# Mutating a nanobody against a Romboutsia DUF1659 protein

The target is a DUF1659 domain-containing protein from Romboutsia, possibly a single domain of it.

Target sequence: MAVTVLNNPAGLRLKFDLGKDDLTGKTKVKSKTFSNVKYNASNEDVYEVASAIESLQEYPVLEVAKIDNTTLA

Starting nanobody, numbered sequentially along the chain: DVQLVESGGGLVQAGGSLGLSCAASGTISSRNLMGWYRQAPGKQREMVATSLNKGLDVYADSAKGRFTISRDNAKNTVYLQMNSLKPEDTAVYYCNYIDLANRANLPSYWGQGTQVTVSS

All structures here, and all verdicts on binding, come from computation rather than measurement.

## Round 1: Y59L

The binder's Tyr59, in CDR2, forms a backbone-to-backbone hydrogen bond with target Ser35 and rests against target Asn36. The sequence containing Y59L is predicted to bind more tightly and becomes the running best. Leucine keeps both interactions, and binder Leu33 now meets target Val49. A backbone bond needs no aromatic ring, so the gain may reflect a small adjustment in fit.

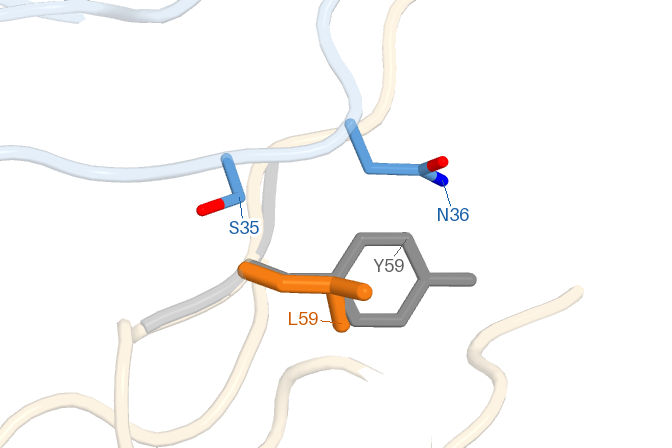
Y59L beside target Ser35 and Asn36, with the old side chain gray, the new one orange and target residues blue. The close-ups each come from a single predicted structure, whose polar contacts are dashed; the text counts only contacts that most of the models share.

## Round 2: R31I/L59Y

Binder Arg31, in CDR1, forms salt bridges with Asp45 and Glu48 on a target helix, while Leu59 sits by target Ser35 and Asn36. With R31I/L59Y, modelled binding is looser, and the running best stands. Ile31 only grazes Glu48, and Tyr59 keeps leucine's contacts. Although binder Lys54 picks up a salt bridge to Asp45, a hydrocarbon probably suits this acidic patch poorly. The reversion at 59 could also contribute.

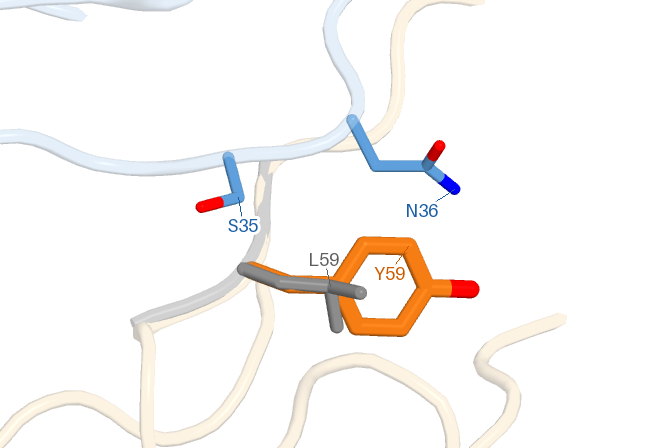
L59Y with target Ser35 and Asn36.

## Round 3: R31K/L33Y

Both mutations fall in CDR1, where Arg31 pairs with target Asp45 and Glu48, and Leu33 touches target Val49. The R31K/L33Y variant shows far poorer predicted binding and is dropped. It cannot be placed reliably on the target. Lysine preserves the charge but has less reach, and tyrosine may crowd Val49; either could be responsible.

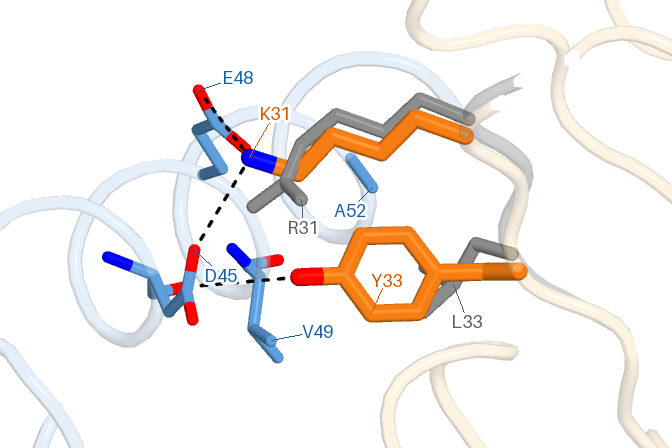
R31K/L33Y with target Asp45, Glu48, Val49 and Ala52.

## Round 4: I98F

Binder Ile98, in CDR3, lies against Ala52 and Leu56 of the target helix. Set against the running best, I98F is predicted to bind about the same and is not kept. Phenylalanine retains both partners and reaches target Ser55, while binder Arg31 loses some packing with target Glu48. There seems to be room for a ring, but no net reward.

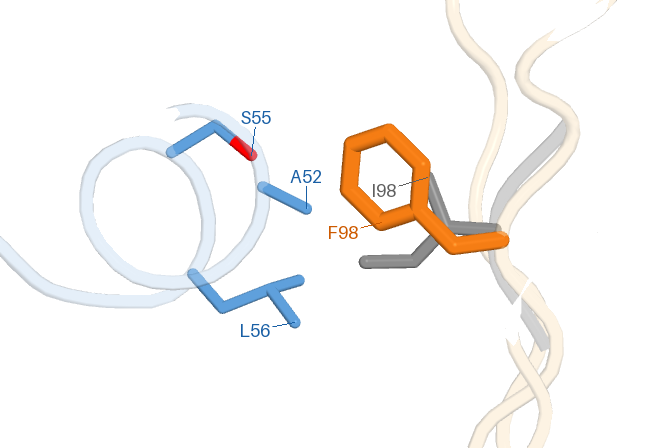
I98F with target Ala52, Ser55 and Leu56.

## Round 5: S108Q

Binder Ser108, also in CDR3, just brushes target Leu56. Introducing S108Q decreases the computed affinity, so serine stays. Glutamine actually makes fuller contact with that leucine. Pressing a polar amide against hydrocarbon may cost more in lost hydration than the contact returns.

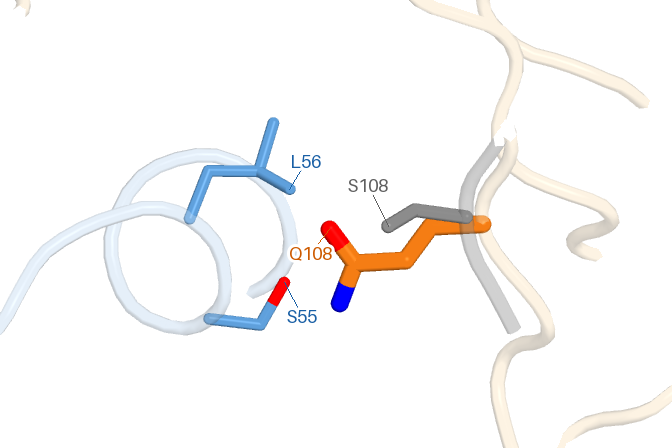
S108Q with target Ser55 and Leu56.

## Round 6: N53T/L59Y

Binder Asn53, in CDR2, has no consistent target partner, and Leu59 adjoins target Ser35 and Asn36. N53T/L59Y gives a worse predicted binder and is set aside. Thr53 also stays clear of the target, Tyr59 keeps the same partners, and binder Met47 loses touch with target Ile53. The result agrees with round 1, though threonine might also disturb the loop.

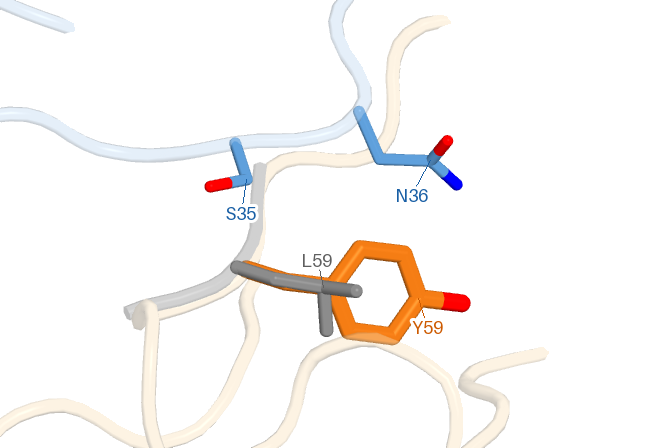
L59Y next to target Ser35 and Asn36.

## Round 7: K54E/L59Y

In the running best, CDR2's Lys54 makes no lasting target contact, while Leu59 bonds through its backbone to target Ser35. The sequence containing K54E/L59Y is expected to bind about as tightly and is not adopted. Glu54 finds no partner, Tyr59 keeps the bond, and binder Leu33 leaves target Val49. The contacts do not explain why restoring tyrosine carries no net cost here.

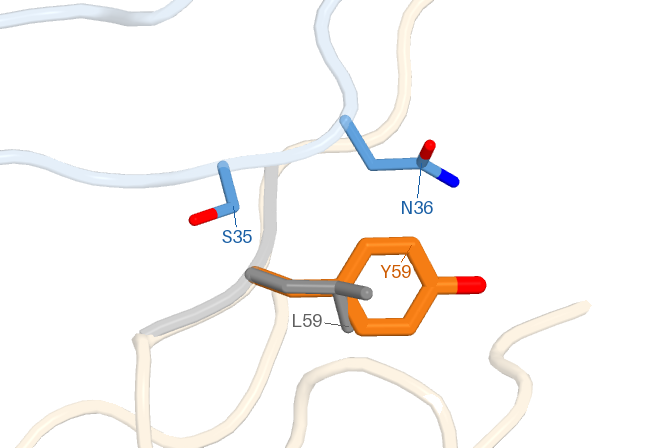
L59Y alongside target Ser35 and Asn36.

## Round 8: L33G/N96S

Binder Leu33 touches target Val49, and Asn96 in CDR3 rests against target Leu56. With L33G/N96S, the binder is predicted to hold on more loosely, leaving the running best in place. Gly33 loses its contact, Ser96 only skims the target leucine, and binder Ile98 loses that leucine too. Binder Leu52 and Val58 now reach Val49, but shrinking both side chains probably leaves the helix less well covered.

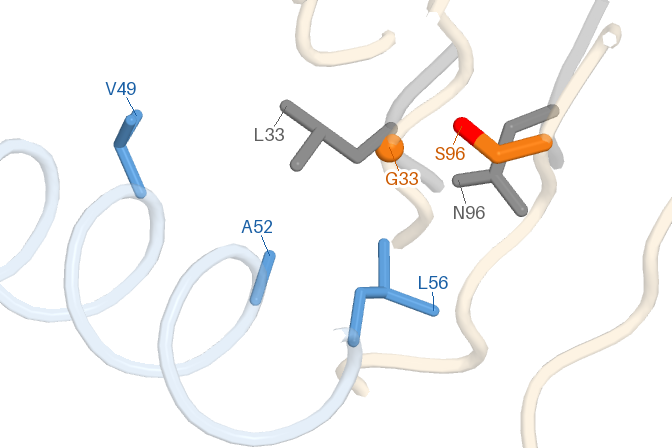
L33G/N96S with target Val49, Ala52 and Leu56.

## Round 9: L59Y/I98V

Binder Leu59 lies along target Ser35 and Asn36, and Ile98 covers target Ala52 and Leu56. The L59Y/I98V variant shows essentially unchanged predicted binding and is not retained. Both replacements keep those partners, while contacts elsewhere are gained and lost. Taken with round 4, this suggests that position 98 accepts hydrophobic side chains of several sizes.

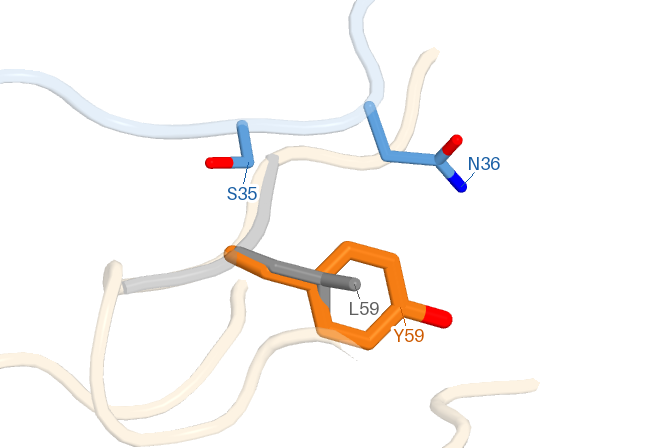
L59Y near target Ser35 and Asn36.

## Round 10: R31Y/S108A

Binder Arg31 is salt-bridged to target Asp45 and Glu48, and Ser108 lightly touches target Leu56. Compared with the running best, R31Y/S108A binds tighter in the model, and both mutations are carried forward. Tyr31 hydrogen-bonds to Asp45 and lies against Glu48, while Ala108 remains a glancing contact. Binder Leu56 gains target Ala41, though binder Asp61 and Lys64 release target Ser35. Tyrosine's combination of a hydroxyl and a broad ring may suit the acidic patch, but this round cannot separate the two mutations.

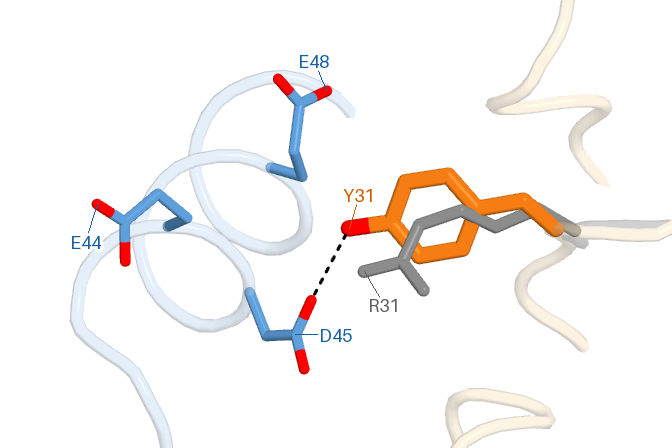
R31Y with target Glu44, Asp45 and Glu48.

## Round 11: Y31R

Binder Tyr31, which bonds to target Asp45 and leans on Glu48, reverts to arginine while Ala108 stays. Introducing Y31R lowers the predicted affinity, so tyrosine remains. Arg31 restores its salt bridges, but binder Arg103 loses its own to Glu48, perhaps because the arginines compete. This isolates a benefit from tyrosine in the present background.

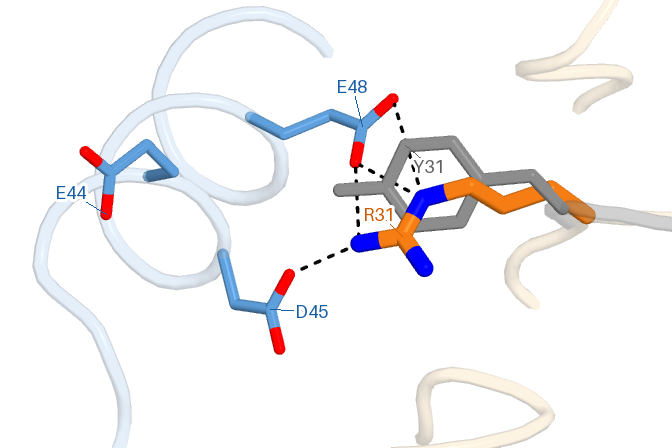
Y31R with target Glu44, Asp45 and Glu48.

## Round 12: L56A

The binder's own Leu56, in CDR2, nestles against target Ala41, Asp45 and Val46. L56A makes a far worse predicted binder and is discarded. The model no longer settles on a trustworthy binding arrangement. Alanine's methyl group probably cannot fill the space leucine occupied, which points to this residue as an anchor.

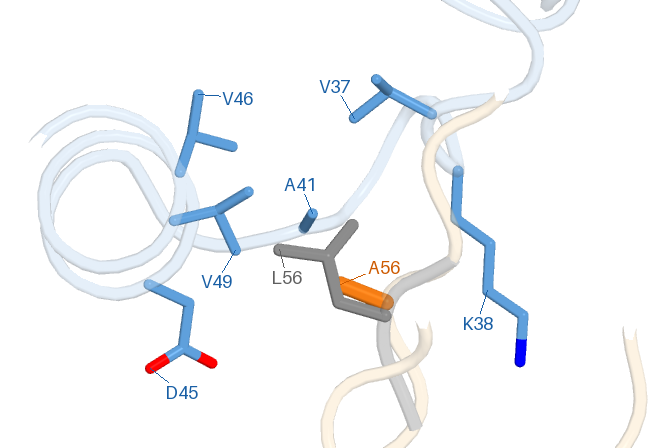
Binder L56A with target Val37, Lys38, Ala41, Asp45, Val46 and Val49.

## Round 13: K54S/N96V

By now, binder Lys54 only grazes target Asp45, and Asn96 only grazes target Leu56. The sequence containing K54S/N96V is predicted to bind more tightly and becomes the running best. Ser54 hydrogen-bonds to Asp45, while Val96 remains a light contact. Binder Val58 trades target Leu12 for Val49, and binder Asp61 and Lys64 regain target Ser35, though binder Gly55 loses a backbone bond to target Lys38. A short hydroxyl may engage Asp45 more steadily than flexible lysine, and valine may better suit a leucine neighbor. Neither is tested alone.

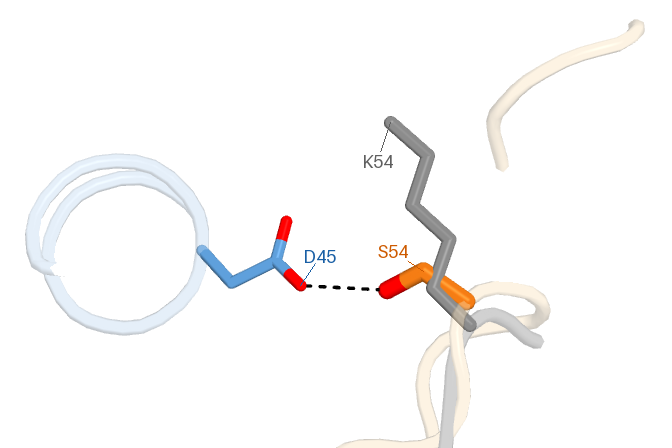
K54S with target Asp45.

## Round 14: L33G/D57E

Binder Leu33 contacts target Val49, and CDR2's Asp57 skims target Ser35, Asn36 and Val37. With L33G/D57E, computed binding is far looser, and neither mutation is kept. Gly33 again loses its contact, Glu57 stays marginal, and binder Leu56 loses target Val37. As in round 8, removing Leu33 may leave a gap, although glutamate could share the blame.

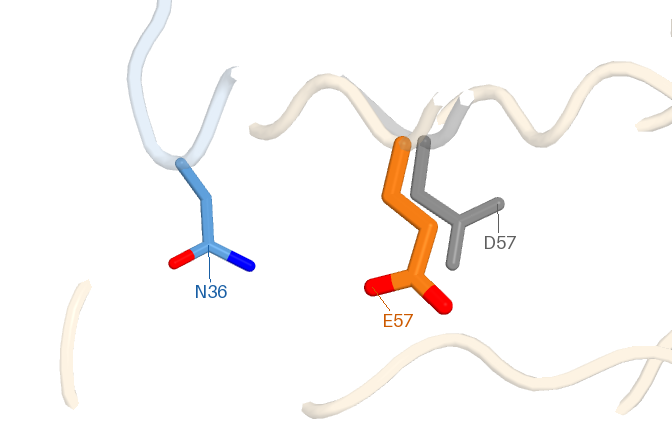
D57E with target Asn36.

## Round 15: Y31R

This reversion is now tried with Ser54 and Val96 present, where binder Tyr31 still engages target Asp45 and Glu48. The Y31R variant shows about the same predicted binding, and tyrosine stays. Arginine forms salt bridges to both acids, and this time no loss of binder Arg103's bridge appears. Tyrosine's advantage seems to depend on the surrounding sequence.

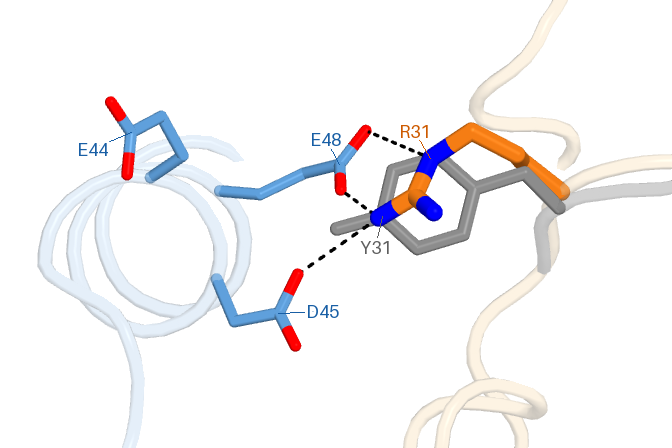
Y31R beside target Glu44, Asp45 and Glu48.

## Round 16: L56K/V58Y

Binder Leu56 sits among target Val37, Ala41, Asp45, Val46 and Val49, while Val58 meets target Phe34, Val37 and Val49. Against the running best, L56K/V58Y is predicted to bind far more weakly and is rejected. No dependable complex emerges. Lysine would bring charge into a largely hydrophobic site, and tyrosine may be too bulky beside it, but their effects cannot be separated.

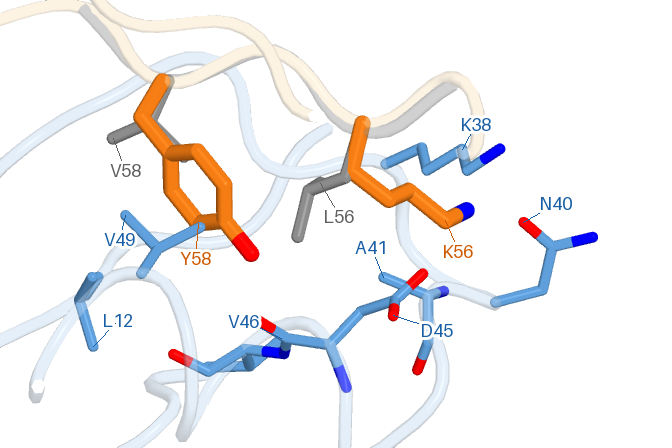
L56K/V58Y laid onto the earlier design's pose, with target Leu12, Lys38, Asn40, Ala41, Asp45, Val46 and Val49.

## Round 17: A104R

Binder Ala104, in CDR3, has no regular contact with the target. Introducing A104R leaves the predicted affinity about unchanged, so alanine stays. Arginine finds no partner either, although binder Leu106 gains target Ser55. Added positive charge seems to offer little without an acid in reach.

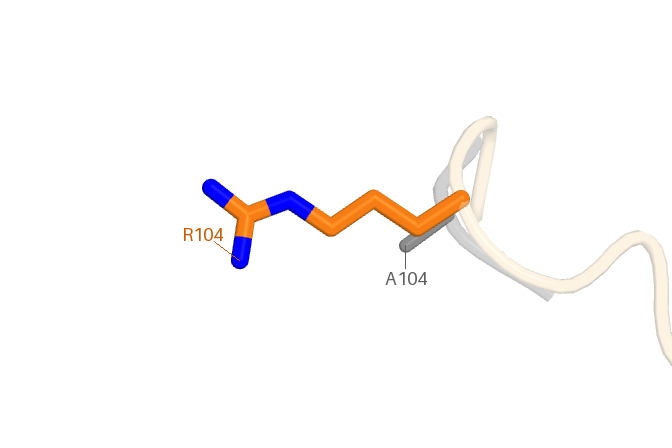
A104R, with no target residue close enough to be drawn.

## What this target wants from a binder

The best design comes from round 13 and carries R31Y/K54S/Y59L/N96V/S108A. It is predicted to bind far better than the start, with a confidently modelled interface.

Final sequence: DVQLVESGGGLVQAGGSLGLSCAASGTISSYNLMGWYRQAPGKQREMVATSLNSGLDVLADSAKGRFTISRDNAKNTVYLQMNSLKPEDTAVYYCVYIDLANRANLPAYWGQGTQVTVSS

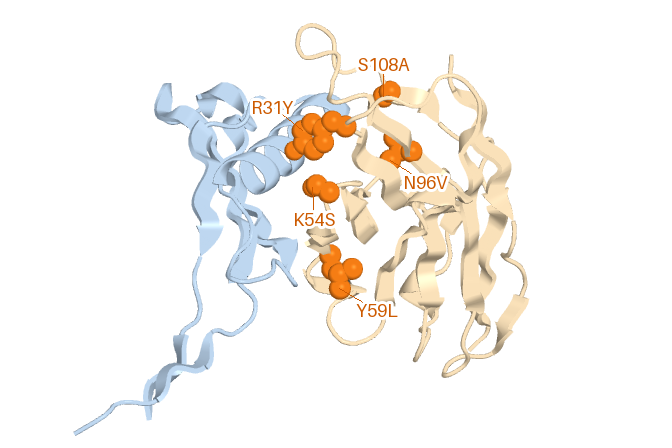
The final complex, with the target pale blue, the binder pale orange and side chains that differ from the start as orange spheres.

The predictions favor a hydrophobic center. Keep binder Leu56 in the site around target Val37, Ala41 and Val46, Val58 against target Phe34 and Val49, and Leu33 on Val49. The evidence is clearest for binder Leu56, since the other two change only alongside further mutations. Binder position 98 tolerates isoleucine, valine or phenylalanine over target Ala52 and Leu56, and framework Tyr37 and Trp110 also cover that leucine.

Around this center, the predictions favor well-placed polar partners. Binder Tyr31 and Ser54 hydrogen-bond to target Asp45, and Arg103 pairs with target Glu48, with arginine at 31 matching tyrosine only in the final background. Binder position 59 bonds through its backbone to target Ser35, and leucine is the preferred side chain there, though not in every combination.

The modelled results argue against shrinking binder Leu56 or placing glutamine at 108. From paired mutations, they also caution against glycine or tyrosine at 33, isoleucine or lysine at 31, and lysine at 56 with tyrosine at 58.